Target, a group-specific protein from Bacillales: MREKKIRGIKRKTENMVNRIEENTLEFPTEFYNGYWHMHLPVGQGFISSDKTPRKAKRLCIQTLVDRAEYLKGLQPHDEEKYRVTVFITLPSLWNSQIIIFKGEDYFKDFFNRDSDYYKWIPLSDNRNIQTDWELAVPDDFAISGFKEVIDDEDGYYESEIWFIEEIK

Starting design, an 83-residue minibinder: MLEEILKKLRSKDIDDFTVEEMEEILEDLKAFLKEEGNHRMKASAKSYLKDLQENADEETIAKVKFFLFYMKQFLSAELKARQ

Folding the sequences together gives this model.
């Protein structure tokens, strides 16, 4: 069992943090229907693996939260205020992202396509990603969590999804 | 497969895609995402493809175009990360 491949993991984690920061240096300019997304650039499964240490995943999640707050502070003057949200997936961080939008927020309705094979089930009230992962989340963000269930011809899959949303 | 899909998504303004073009891209996305093990995005692509095939009304088309914009951004980030 290869439990101590720490050197490669530390470097890969630092590279991931740097990429998140590099992709969030400036407030975005390319929006589609008022939405912009920055996906966590995990590549070929480094951060998506069950074997990736919890500490490495935490640092990536915390970086997304920190950069969301940073981008909130960079918001240009505008009559319509942009909203910033962090979307986190677990145990695989693949698809985790920062979302920025203006206008009405249809993001949750857009992805929660309740069907025979795809559902979001609210997590119980005693679950909170901030506590579970020891995150520093600014108090102007609200947290909600769901169990995502996929049960289709390719198999049965469960994951956790979390929204860390700027309070209106 | 990633580069081929991304080339299609970049070929024109997303608002200019026809229903037939969108269905083709969704089929490609579904196959790619299944092979990659991205079950969430594969399920979304499957759902949008079904909706579009059943009823290509203005609301459905708008939602599919938004999803294709989302996937364009996602695949761009994935391609960059793999290089």
């Amino acid at each position: 069992m290869r439990e101590k491949k720490i050197r490669g993991i530390k470097r890969k984690t630092e590279n991931m943090v740097n990429r998140i920061e590099e992709n969030t240096l400036e407030f975005p300019t390319e929006f589609y229907n008022g939405y912009w997304h920055m996906h966590l650039p995990v590549g070929q499964g480094f951060i998506s693996s069950d074997k990736t240490p919890r500490k490495a995943k935490r640092l990536c999640i915390q970086t997304l939260v920190d950069r969301a707050e940073y981008l909130k502070g960079l918001q240009p003057h505008d009559e319509e205020k942009y909203r910033v949200t962090v979307f986190i997936t677990l145990p695989s961080l693949w698809n985790s992202q920062i979302i920025i939008f203006k206008g009405e927020d249809y993001f949750k309705d857009f992805f929660n396509r309740d069907s025979d094979y795809y559902k979001w089930i609210p997590l119980s009230d005693n679950r909170n990603i901030q506590t579970d992962w020891e995150l520093a989340v600014p108090d102007d963000f609200a947290i909600s969590g769901f169990k995502e269930v996929i049960d289709d011809e390719d198999g049965y899959y469960e994951s956790e999804i979390w929204f860390i949303e700027e309070i209106k | 497969m990633l580069e081929e899909i991304l080339k299609k998504l970049r070929s024109k303004d997303i608002d200019d895609f026809t229903v037939e073009e969108m269905e083709e891209i969704l089929e490609d996305l579904k196959a790619f995402l299944k092979e990659e093990g991205n079950h969430r995005m594969k399920a979304s692509a499957k759902s949008y493809l079904k909706d579009l095939q059943e009823n290509a009304d203005e609301e459905t088309i708008a939602k599919v175009k938004f999803f294709l914009f989302y996937m364009k951004q996602f695949l761009s980030a994935e391609l960059k990360a793999r290089q």

The binder's third and fourth helices covered a largely aromatic site that included target Tyr32, His37, His39, Trp94, Phe110, Tyr117 and Tyr118, with an acidic edge at Glu148 and Asp152 to Asp154. No design was made or tested, so all structures and binding effects are predictions. Each candidate changed binder residues in the reference, the best design up to that point.

## Candidate 1

With Met41Glu + Asp51His + Gln73Met + Glu78Thr, predicted affinity fell. Binder position 51 traded a salt bridge with target Arg113 for a hydrogen bond to Asp116, and position 78 lost its hold on target Trp94. Either loss may have outweighed the new contacts of Glu41 and Met73.

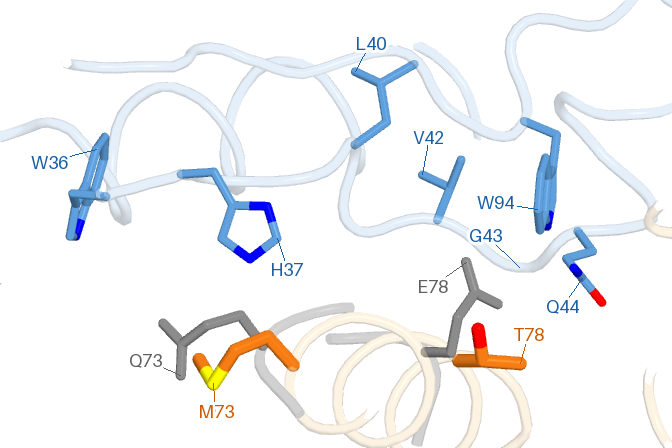
Glu78Thr and Gln73Met near target His37, Gln44 and Trp94, with old side chains gray, new ones orange and target residues blue. The close-ups each come from a single predicted structure, whose polar contacts are dashed; only those that persist from model to model count as bonds in the text.

## Candidate 2

Tyr70Ser left predicted affinity about level. On helix 4, the tyrosine had packed against target His37, His39, Gln97 and Phe111. Serine kept the His37 contact and added a backbone hydrogen bond to target His39, suggesting that the ring was dispensable.

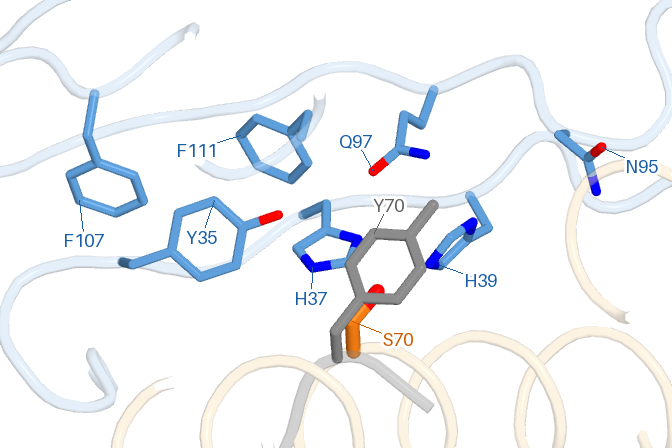
Tyr70Ser beside target His37, His39, Gln97 and Phe111.

## Candidate 3

Asp15Met + Gly37Phe + His39Ile + Arg40Gln was predicted to bind far more weakly. The binder could no longer be placed reliably, so its new contacts were unknown. The changes removed side chains that had engaged target Tyr32, Tyr157 and Glu148, and put a bulky ring at a loop glycine.

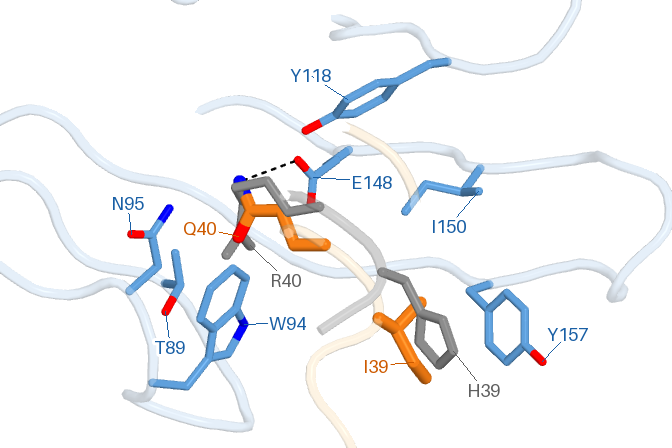
Arg40Gln and His39Ile with target Glu148 and Tyr157.

## Candidate 4

The predicted effect of Arg40Glu was neutral. This helix 3 residue exchanged a salt bridge with target Glu148 for a like-charge approach, but packed against Ile150 and still hydrogen-bonded to Ser159. The salt bridge apparently contributed little on balance.

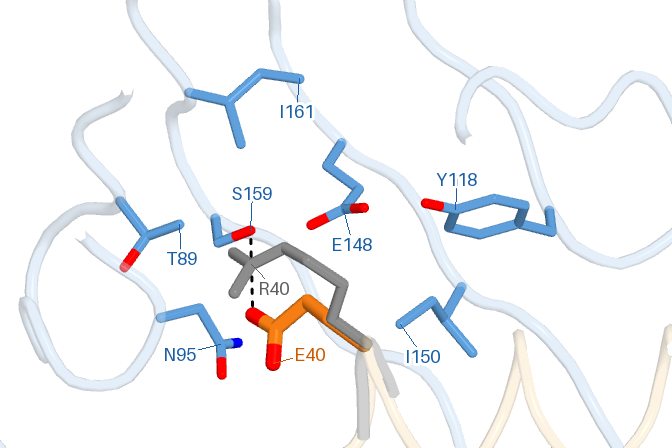
Arg40Glu near target Glu148, Ile150 and Ser159.

## Candidate 5

Arg40His + Lys63Asn + Lys65Arg + Tyr70Asn made little difference to the modelled interface. Binder His40 hydrogen-bonded to target Glu148 and Asn70 to target His39, while Asn63 and Arg65 only grazed the surface. Opposing effects could have cancelled.

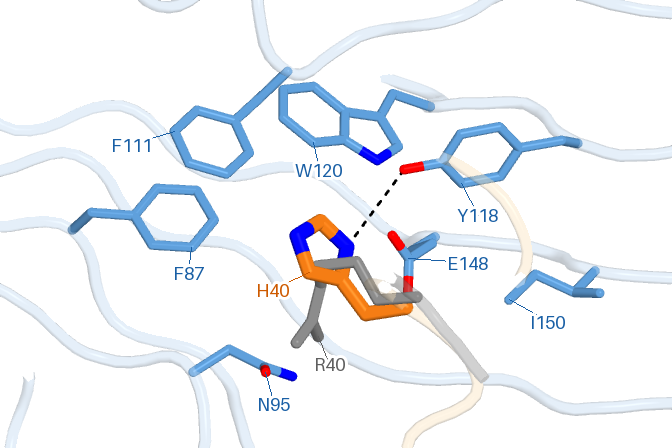
Arg40His among target Phe87, Asn95 and Glu148.

## Candidate 6

Predicted affinity held steady with Lys46Met. Methionine gave up the salt bridge to target Glu153 but lay against Tyr117, Asp152 and Glu153. Packing by a long side chain may have made up for the missing charge.

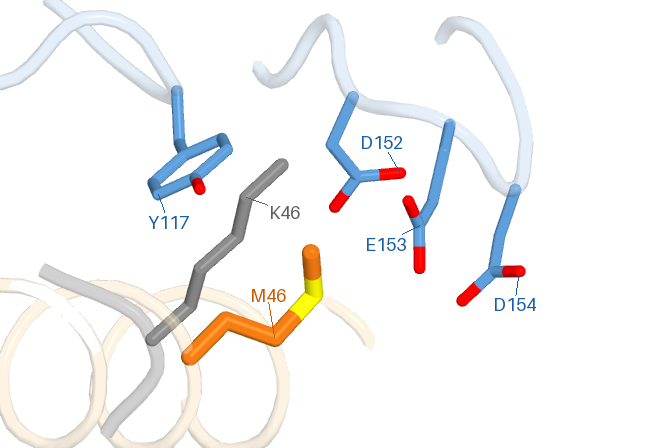
Lys46Met against target Tyr117, Asp152 and Glu153.

## Candidate 7

Ser44Asp was not expected to alter affinity appreciably. Where serine had only brushed target Phe111, aspartate packed against Tyr118 and hydrogen-bonded to it. Binder Arg40 and Met41 lost contacts, perhaps offsetting that gain.

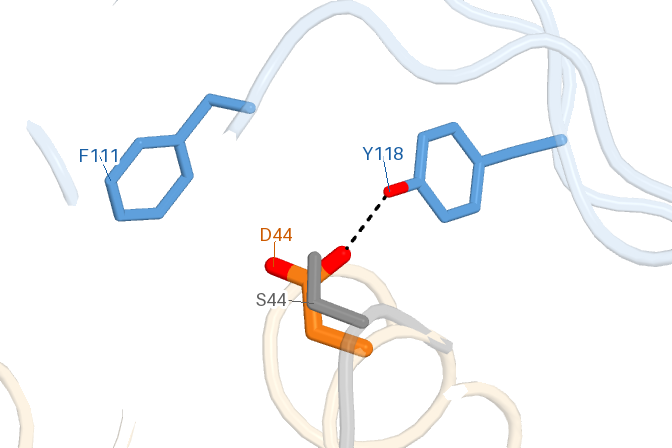
Ser44Asp with target Phe111 and Tyr118.

## Candidate 8

For Phe69Tyr + Phe74Ile + Lys80Arg + Arg82Glu, the prediction hardly moved. Binder Tyr69 still met target Tyr32, and Ile74 still met target His39 and Trp94, so these substitutes seemed adequate for packing. Neither Arg80 nor Glu82 made a lasting contact.

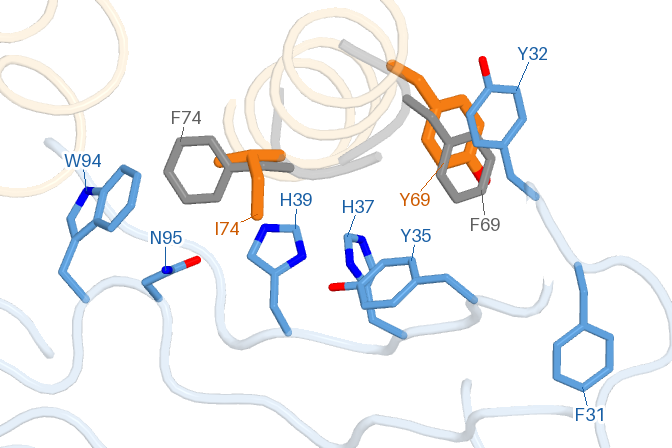
Phe74Ile and Phe69Tyr beside target Tyr32, His39 and Trp94.

## Candidate 9

The modelled interface improved with Met41Tyr + Lys42Arg + Ala62Ser + Tyr70Asp, which became the reference. Binder Tyr41 took over the hydrogen bond to target Gln97 that Tyr70 had made, while Asp70 hydrogen-bonded to target His39. Arg42 kept the salt bridges to target Asp152 and Asp154 and added packing; Ser62 scarcely reached the target. Positions 41 and 70 may have complemented each other, but no change was isolated.

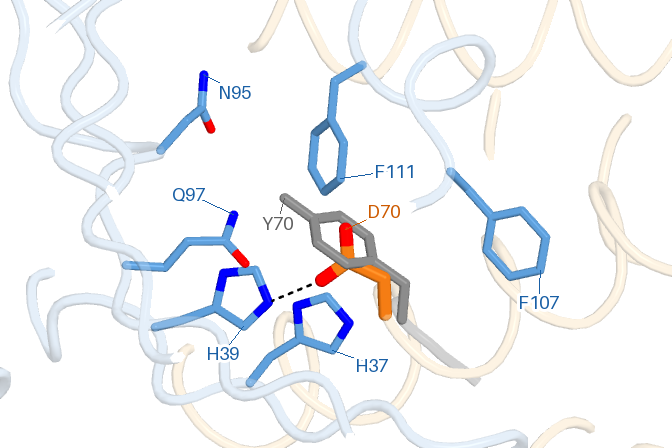
Tyr70Asp near target His37, His39 and Gln97.

## Candidate 10

Asp15Gly + Arg42Pro + Lys46Glu + Glu78Gln was expected to reduce affinity sharply. Binder positions 42 and 46 lost their salt bridges to the target's acidic loop, and the hydrogen bonds to target Tyr32 and Trp94 disappeared. Proline may also have strained helix 3, and Glu46 brought negative charge toward an already negative surface.

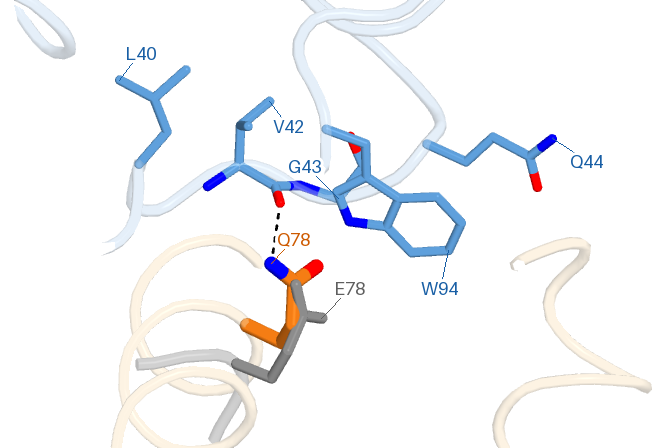
Glu78Gln beside target Gln44 and Trp94.

## Candidate 11

Arg40His, on its own, was predicted to bind more tightly and was carried forward. Histidine kept the packing against target Phe87, Asn95 and Glu148, replacing the Glu148 salt bridge with a hydrogen bond. A compact ring plausibly fitted this spot better than a long, flexible chain. In candidate 5, the accompanying changes or the different background may have masked the benefit.

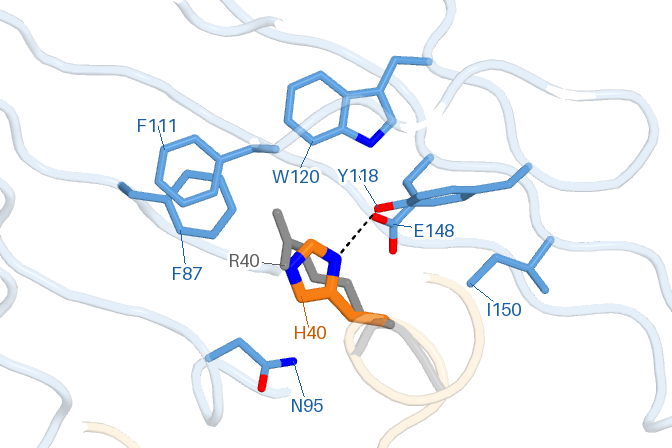
Arg40His surrounded by target Phe87, Asn95 and Glu148.

## Candidate 12

With Ser47Glu, predicted affinity rose, and the reference was updated. Serine had contacted target Arg113 and made a backbone hydrogen bond with Tyr117. Glutamate left Arg113, hydrogen-bonded to Tyr117 and packed against Tyr117 and Tyr118. Its extra length probably let helix 3 make better use of these rings.

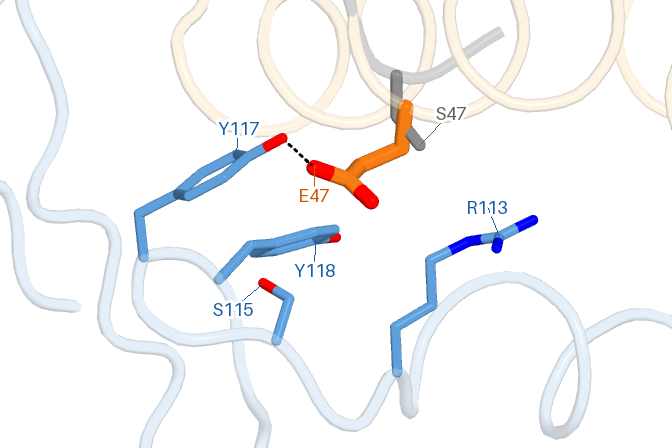
Ser47Glu with target Arg113, Tyr117 and Tyr118.

## Candidate 13

Asp70Asn had essentially no predicted effect, so aspartate stayed. Asparagine lost the backbone hydrogen bond but kept the side-chain one to target His39, along with packing on His37. A negative charge seemed unnecessary here.

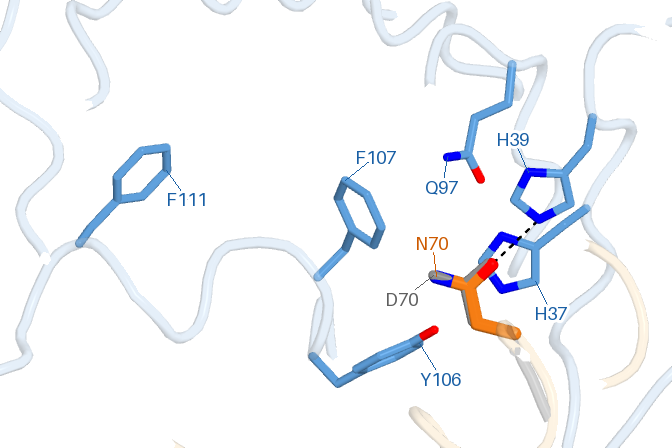
Asp70Asn beside target His37 and His39.

## Candidate 14

The predicted effect of Lys63Asn was strongly negative. The lysine had no persistent target contact and asparagine only skimmed target Phe110, so direct contacts did not explain it. Binder Ile14, Glu47 and Tyr48 lost contacts, hinting at an indirect shift. The same change had been tolerated within candidate 5, so context probably mattered.

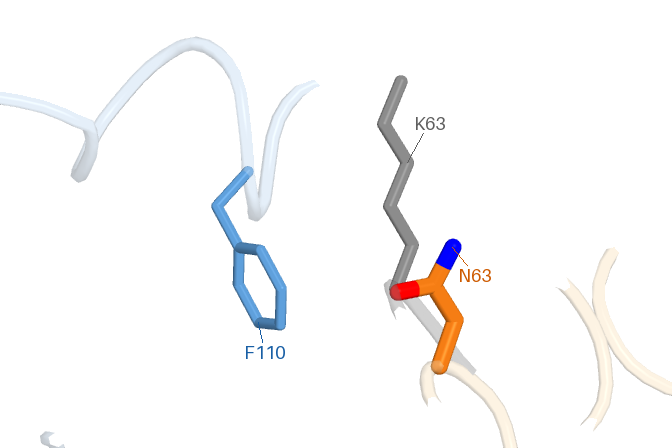
Lys63Asn near target Phe110.

## Candidate 15

The modelled interface deteriorated greatly with Ala43Arg. Arginine retained alanine's packing against target Tyr118 and Ile150 and also reached Tyr117, but binder Phe66 came away from target Tyr32, Asn33 and Tyr106. The added bulk on helix 3 may have tilted the binder and loosened helix 4.

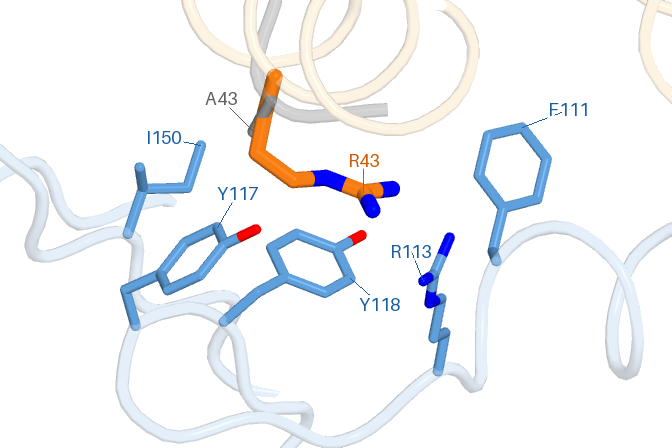
Ala43Arg among target Tyr117, Tyr118 and Ile150.

## Final design

Candidate 12 was the best overall, carrying Arg40His + Met41Tyr + Lys42Arg + Ser47Glu + Ala62Ser + Tyr70Asp. Its interface was modelled with confidence, and it was predicted to bind far more tightly than the start.

Final sequence: MLEEILKKLRSKDIDDFTVEEMEEILEDLKAFLKEEGNHHYRASAKEYLKDLQENADEETISKVKFFLFDMKQFLSAELKARQ

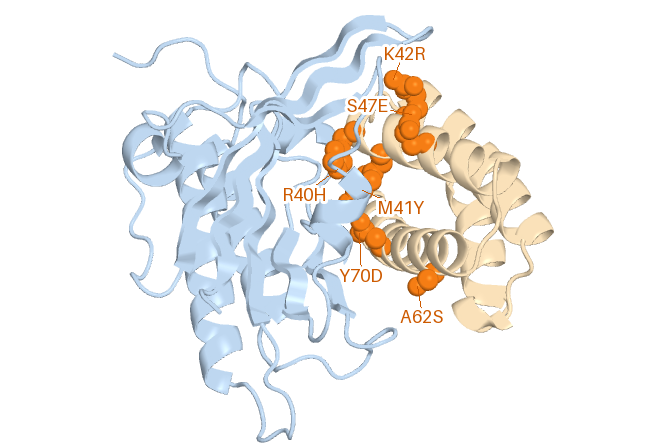
The final complex, with the target pale blue, the binder pale orange and changed side chains as orange spheres.

## What the target wants

On binder helix 3, the predictions favored histidine at 40 against target Phe87 and Glu148, small alanine at 43 against Tyr118 and Ile150, and glutamate at 47 against Tyr117. Tyr41 and Arg42, facing target Gln97 and the acidic loop, were favored only as part of a group. Position 46 accepted lysine or methionine.

On helix 4, Phe66, Phe69 and Phe74 carried packing across target Tyr32, His37 and Trp94, with tyrosine at 69 and isoleucine at 74 apparently tolerated. A small polar residue sufficed at 70, beside target His39.

The predictions disfavored arginine at 43 and, in the final background, asparagine at 63. Less certainly, since the evidence came from combined changes, they favored keeping binder Asp15, His39, Asp51 and Glu78, and avoiding proline at 42 or negative charge at 46.